Engineer: This site on a DUF4178 domain-containing protein from Bacteroidota mixes hydrophobic side chains, acidic groups and loop backbone. A nanobody has to cover the greasy parts without stranding polar groups away from water or a partner.

The target sequence is MIKENILVSHNQIIIRSIPFDLEKQTWTEKDIEDGVIWNKDYIVLDPLVDDSFGCWFFINKTDKVEISPDSIRAAVFPFEVLNYDDFSINTVAESIKLYRDLKVDEISEKEKGKYYPLNKIETINFEPGSYSLLYEVCLGKPEQDISEEEVYYRFTFVRDDNPIFKVLKEDEYGWNFETNLNLETKKLENVNSQ

The starting nanobody is QLQLVESGGGLVQAGGSLRLSCTASGFTIQMGWFRQGPGKEREFVASINRRGTDIYYADSVKGRFTISRDNAKNTLYLQMNSLKSEDTAVYYCAATNIGGGFLLERPEGYTYWGKGTRVTVSS

A model of the two together, with the target as the first chain:
Amino acid sequence: MIKENILVSHNQIIIRSIPFDLEKQTWTEKDIEDGVIWNKDYIVLDPLVDDSFGCWFFINKTDKVEISPDSIRAAVFPFEVLNYDDFSINTVAESIKLYRDLKVDEISEKEKGKYYPLNKIETINFEPGSYSLLYEVCLGKPEQDISEEEVYYRFTFVRDDNPIFKVLKEDEYGWNFETNLNLETKKLENVNSQ
Amino acid sequence: QLQLVESGGGLVQAGGSLRLSCTASGFTIQMGWFRQGPGKEREFVASINRRGTDIYYADSVKGRFTISRDNAKNTLYLQMNSLKSEDTAVYYCAATNIGGGFLLERPEGYTYWGKGTRVTVSS
Repeated sequence: MIKENILVSHNQIIIRSIPFDLEKQTWTEKDIEDGVIWNKDYIVLDPLVDDSFGCWFFINKTDKVEISPDSIRAAVFPFEVLNYDDFSINTVAESIKLYRDLKVDEISEKEKGKYYPLNKIETINFEPGSYSLLYEVCLGKPEQDISEEEVYYRFTFVRDDNPIFKVLKEDEYGWNFETNLNLETKKLENVNSQ
Repeated sequence: QLQLVESGGGLVQAGGSLRLSCTASGFTIQMGWFRQGPGKEREFVASINRRGTDIYYADSVKGRFTISRDNAKNTLYLQMNSLKSEDTAVYYCAATNIGGGFLLERPEGYTYWGKGTRVTVSS
């Protein structure tokens, strides 16, 4: 289990196994309603919190999908682990790189501070392939001996040859058990292709 | 194709006030104001995200200008107070649906642009 304190800002969290791509971070009106821009290898998530804040990310690889008691929003997303060098969970300000071999980020001096000014390098043994990614927005006590509840995030990867999207915890912001998100990349295509 | 239409420019005396508006033809994530003065390059003025929680100003306008938006009307505003002669410029509305606030102070961070509205501050 990886536990990292990270700054969430600008209303997005990114899970990706391919290089950084601004076109995959372009929100449609439907994506705003859904709280997600989904691609099988590049997921952008609404963190539900409006402000910039430091919080805990818990990153885990397990054998089964199981939501925590602290979950206030939760869903499973299909996710493909493709490229270790680009596999990360990141925010606007920071990146947690998830690969077995620790490589120095190859971002040029000119690009540093524009997209990912801070990189945290962590390792979990991942095999390439298909996963169920459990995403949880949590409200509770991520550390012992704190008096106040905090918002924090959990990302749980489970190897799954046939992952499907499913809401596991309803919220007041649009996710319910009957939610049927369009998880195809077709919503990023030009509507003028006709 | 998202379209942006500015209005509210005009002639105003130094120390005066003016309010610019920009109406978008559809929803927008990030919006901003830029300006281009005589013989100068286009420069950042202010930016605002959709929820109004991330607001940024150029140093030259902090405390004098206020950016705001009304999402029900798809309209961006710039309240300009304590105007100076150096505020004379064509003011451009800009927008993008690229998330994450990248390049907010640079023209390259914005996908859509209005044609501009002229503000002239007389001494």

Analyst: Every structure and outcome here is computed, and none comes from a binding measurement. Residues are numbered sequentially along each chain, not by an antibody scheme.

Engineer: What happens with R51E and I98Q together?

Analyst: Binder Arg51 forms salt bridges with target Asp46 and Asp50, and binder Ile98 rests against target Leu22. The mutant ranks lower than the start and has no reliable docked position. Glutamate probably repels the aspartates, and glutamine may suit leucine poorly, but the two effects cannot be separated.

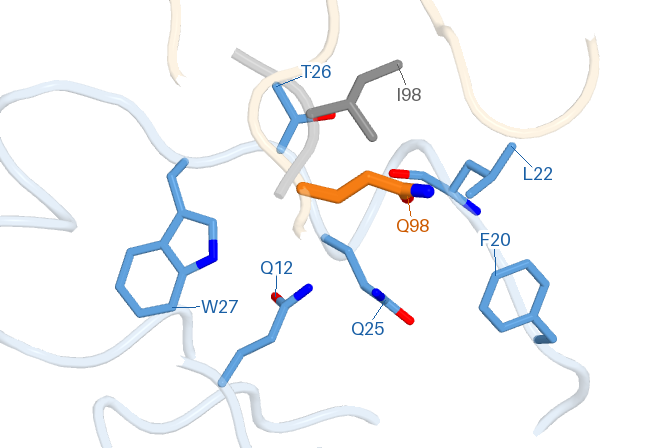
I98Q, with the old side chain gray and the new one orange, near target Phe20, Leu22 and Gln25 in blue. Only one of the repeated predictions is pictured each time, with dashes for its possible hydrogen bonds; the text goes by what most predictions agree on, which may be fewer bonds.

Engineer: And N97I?

Analyst: Binder Asn97 shares a backbone-to-backbone hydrogen bond with target Trp27. The predicted effect is negative, and the placement becomes uncertain. Isoleucine has the same backbone groups, so its branched side chain may instead disturb the loop's shape.

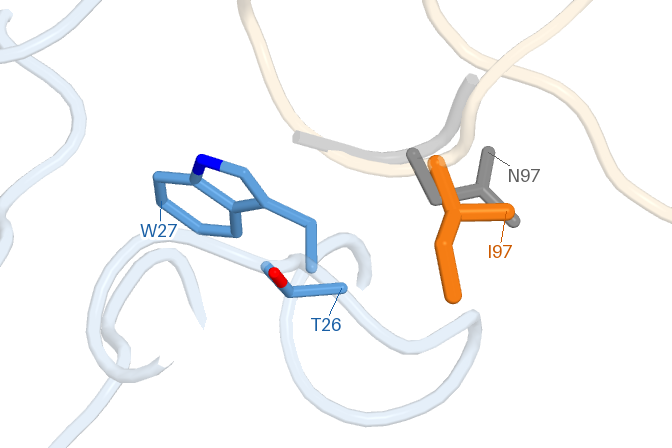
N97I laid onto the earlier design's pose, beside target Thr26 and Trp27.

Engineer: How does L103I fare?

Analyst: Binder Leu103 only grazes target Tyr115. This mutant ranks lower, with no dependable pose. So marginal a contact does not explain the result.

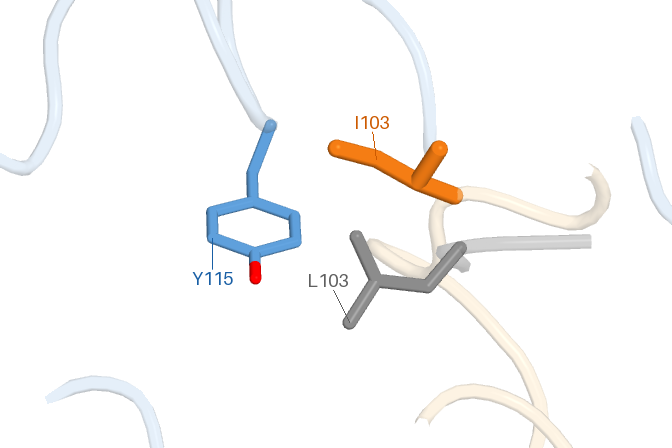
L103I beside target Tyr115.

Engineer: What about G100H?

Analyst: The backbone of binder Gly100 hydrogen-bonds to target Gln12. Histidine ranks lower, and its contacts cannot be assigned with confidence. There may be too little room for a ring here.

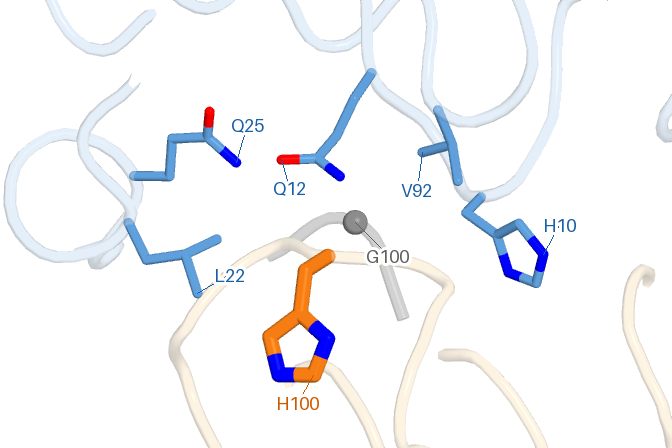
G100H near target His10, Gln12 and Leu22.

Engineer: Suppose G100N is paired with G101V?

Analyst: Next to that bond with target Gln12, binder Gly101 just brushes target His10. The pair has a negative predicted effect and leaves the pose unresolved. Losing both glycines may restrict the loop's turn, though neither substitution can be blamed alone.

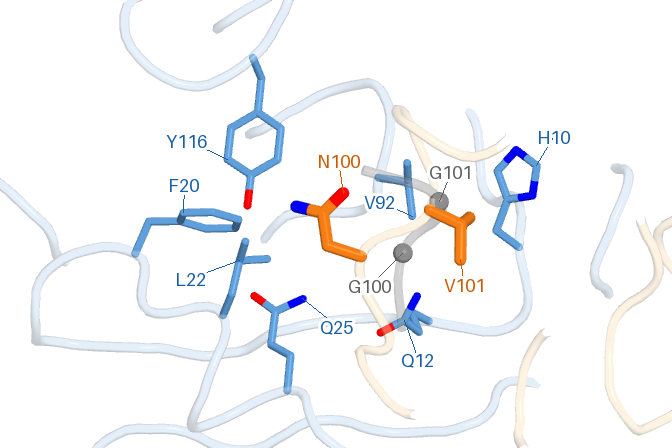
G100N and G101V near target His10, Gln12 and Val92.

Engineer: What does G100L do?

Analyst: It replaces the same glycine bonded to target Gln12, and it ranks lower. No trustworthy complex emerges. A hydrophobic side chain thus loses too, which points toward size or backbone geometry.

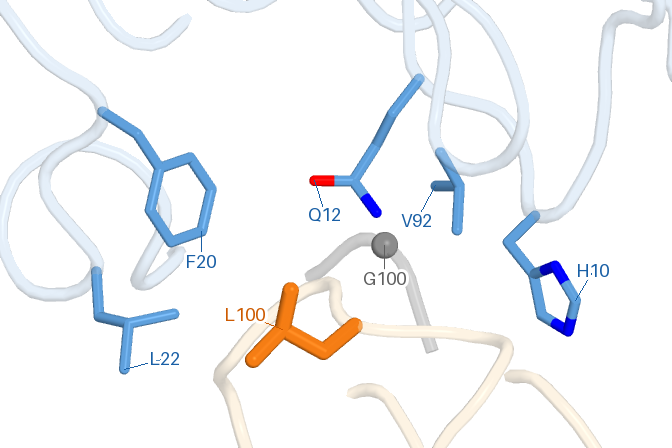
G100L near target Gln12, Phe20 and Leu22.

Engineer: And G100K?

Analyst: This puts a flexible, charged residue where the binder's backbone meets target Gln12. The predicted effect is negative, with no settled arrangement. Flexibility in a side chain apparently cannot stand in for glycine's small size and backbone freedom.

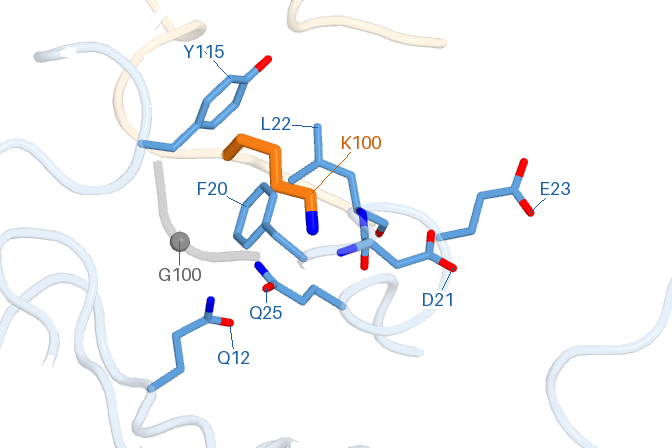
G100K laid onto the earlier design's pose, near target Gln12, Asp21 and Glu23.

Engineer: How about G99E?

Analyst: Binder Gly99 pairs its backbone with that of target Gln25. The mutant ranks lower and cannot be placed reliably. Glutamate's bulk or charge may prevent the close approach that this hydrogen bond needs.

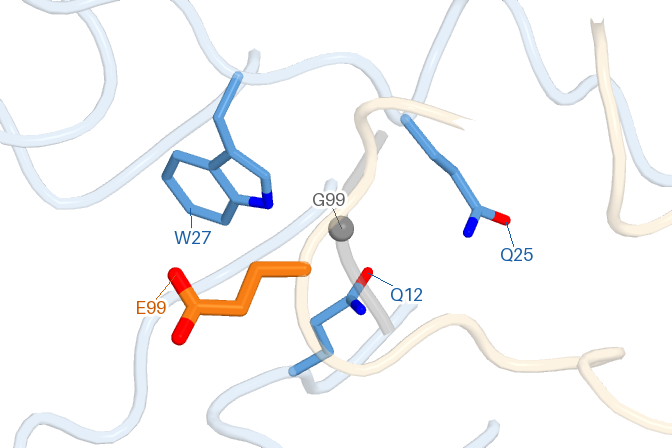
G99E near target Gln12, Gln25 and Trp27.

Engineer: What comes of R51H?

Analyst: Binder Arg51 bridges target Asp46 and Asp50 and also leans on the latter. With histidine the design ranks lower, so the start remains the best design so far. The new contacts are uncertain, but a shorter, mostly neutral side chain is unlikely to keep both salt bridges.

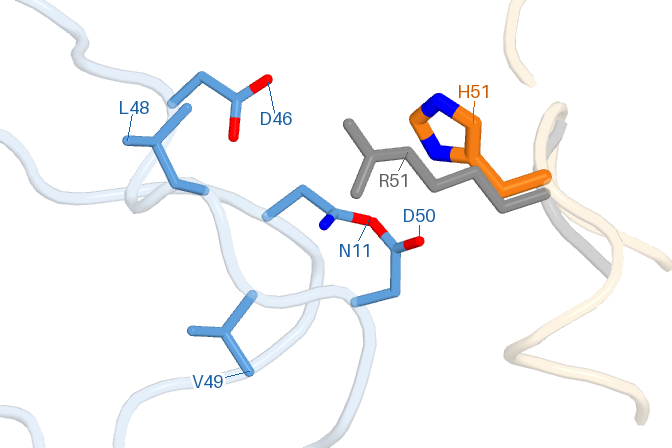
R51H near target Asn11, Asp46 and Asp50.

Engineer: And F102Y?

Analyst: Binder Phe102 sits against target Phe20, Leu22 and Val92. The predicted effect is positive, making this the best design so far. Tyrosine keeps all three contacts. Its hydroxyl may suit the polar edge of the patch, although the unchanged contacts do not establish why it helps.

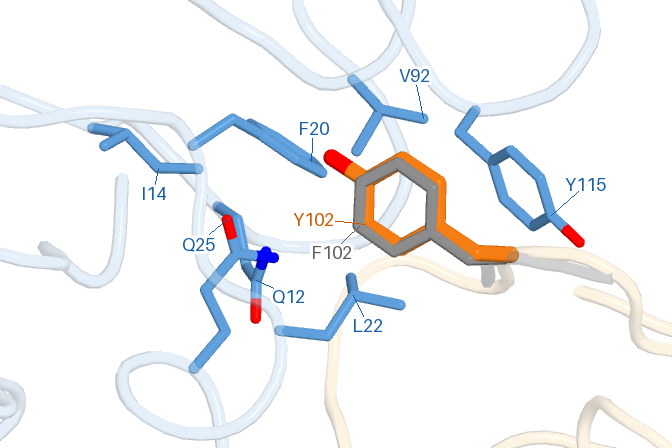
F102Y near target Phe20, Leu22, Gln25 and Val92.

Engineer: With Tyr102 carried forward, what do F27W and R51F do?

Analyst: Binder Phe27 lies against target Thr28, Glu29 and Ile32. Binder Arg51 holds its two salt bridges and now also touches target Asn11. The double mutant ranks lower and lacks a convincing pose. Phenylalanine cannot form salt bridges, and tryptophan may crowd its neighbours, so either or both could be responsible.

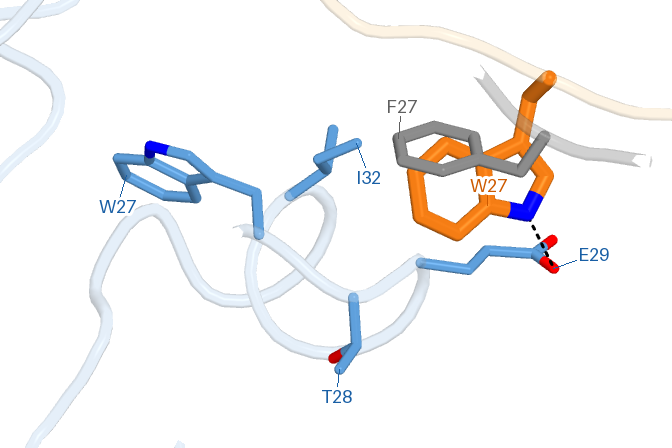
F27W near target Thr28, Glu29 and Ile32.

Engineer: What about I29L?

Analyst: Binder Ile29 contacts target Trp27 and Ile32. This mutant ranks higher and becomes the best design so far. Leucine touches the same two residues, so moving the branch point outward may simply give a more comfortable fit.

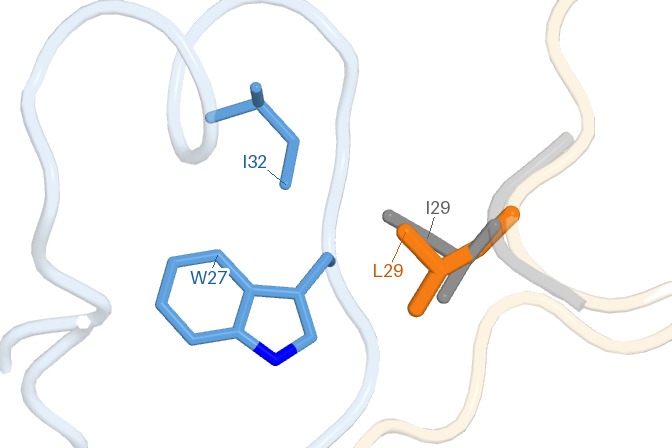
I29L beside target Trp27 and Ile32.

Engineer: How does G100H fare with Leu29 and Tyr102 in place?

Analyst: Binder Gly100 still bonds to target Gln12 in that design. The predicted effect is strongly negative. His100 lies against target Leu22, while binder Gly99 picks up backbone hydrogen bonds to target Gln12 and Gln25. Binder Tyr102, however, loses target Phe20 and Leu22. The histidine seems to rearrange the loop, gaining a contact at the expense of more valuable aromatic packing.

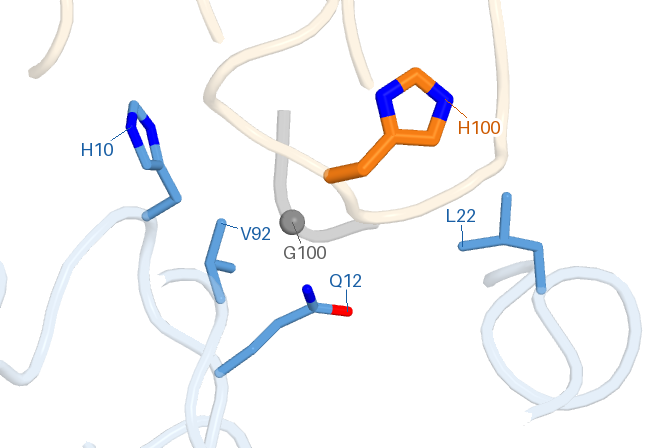
G100H near target His10, Gln12, Leu22 and Val92.

Engineer: And L29W?

Analyst: Binder Leu29 nestles against target Trp27 and Ile32. Tryptophan ranks lower. It keeps both partners and reaches target Asp46, but the pose shifts, bringing binder Arg50 onto target Ile32 and binder Tyr56 against target His10. The large ring probably forces a poorer overall fit despite the added contacts.

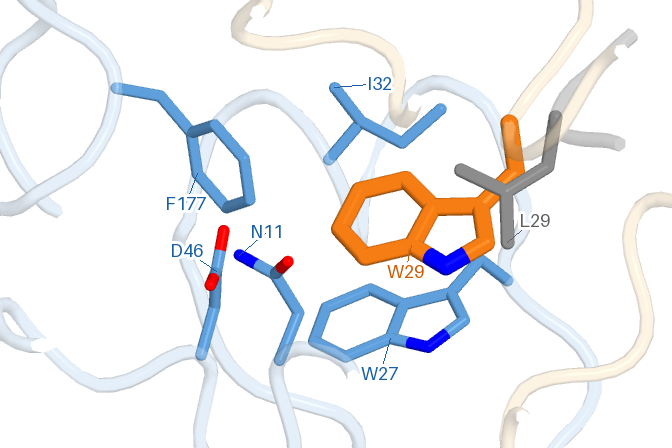
L29W near target Trp27, Ile32 and Asp46.

Engineer: What does G100L do in the design carrying Leu29 and Tyr102?

Analyst: It again removes the glycine whose backbone bonds to target Gln12. The mutant ranks far lower, and no credible binding mode is predicted. As with every replacement tried here, the likely problem is crowding or a backbone shape that favors glycine.

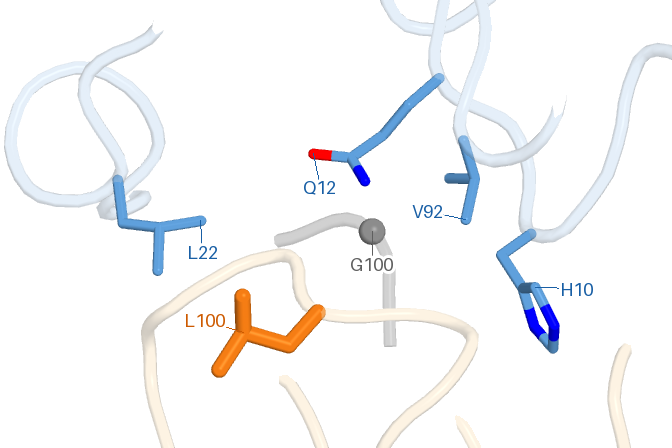
G100L near target His10, Gln12, Leu22 and Val92.

Engineer: What happens with N49F and R50Y together?

Analyst: Neither Asn49 nor Arg50 of the binder touches the target consistently. The pair ranks higher and is kept. Phe49 now rests on target Asn11, and Tyr50 on target Ile32. The rings plausibly widen the buried surface, but neither substitution can take the credit alone.

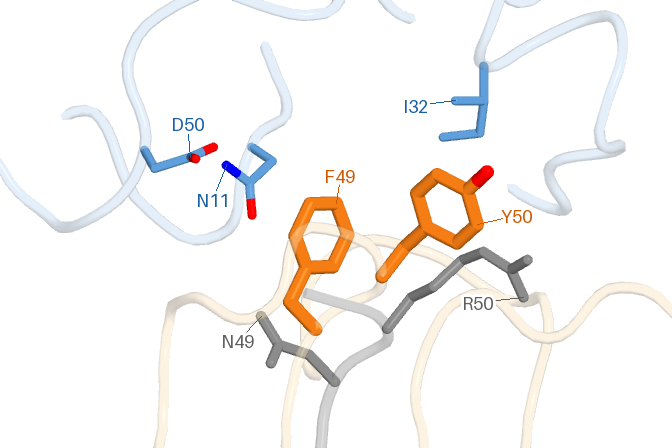
N49F and R50Y near target Asn11, Ile32 and Asp50.

Engineer: Which design is best overall?

Analyst: The one combining I29L, N49F, R50Y and F102Y. It ranks far higher than the start, and its interface is predicted with confidence.

Its sequence is QLQLVESGGGLVQAGGSLRLSCTASGFTLQMGWFRQGPGKEREFVASIFYRGTDIYYADSVKGRFTISRDNAKNTLYLQMNSLKSEDTAVYYCAATNIGGGYLLERPEGYTYWGKGTRVTVSS

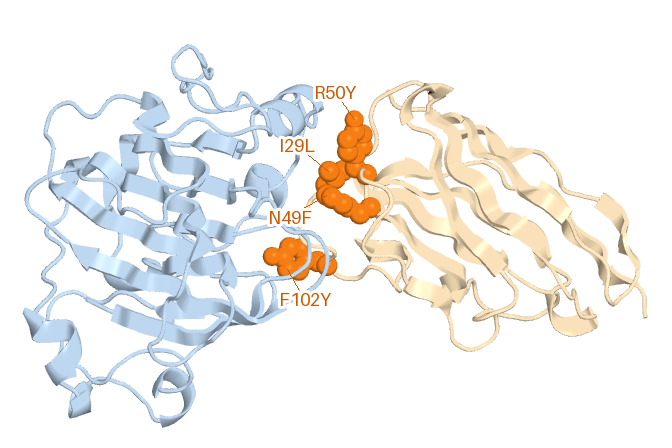
The whole final complex, with the target pale blue, the binder pale orange and the side chains that differ from the start as orange spheres.

Engineer: So what does this target want from a binder?

Analyst: The predictions favor a close-fitting loop that bonds through its backbone, with binder Asn97, Gly99 and Gly100 meeting target Trp27, Gln25 and Gln12, respectively. Alongside, binder Ile98 covers target Leu22, and an aromatic ring at binder position 102 covers target Phe20, Leu22 and Val92. Tyrosine is preferred there, perhaps because it also hydrogen-bonds to target Gln25 in the final model.

Around target Ile32, they favor hydrophobic packing from binder Phe27 and a medium-sized Leu29. The binder's Phe49 and Tyr50, supported only as a pair, add to that packing and extend it to target Asn11.

At target Asp46 and Asp50, they favor the long, positive side chain of binder Arg51. Binder Thr53 and Tyr56 add hydrogen bonds to target Asp50 and His10, respectively. Binder Asp54 bonds to the backbone of target Asp51 but sits near the like charges of target Asp50 and Asp51, a trade-off no mutant tests.

The predictions argue against giving up the charge at binder position 51, putting tryptophan at 29, or placing isoleucine at 97 or 103. They also disfavor glutamate at 99 and, most consistently, replacing the glycine at 100.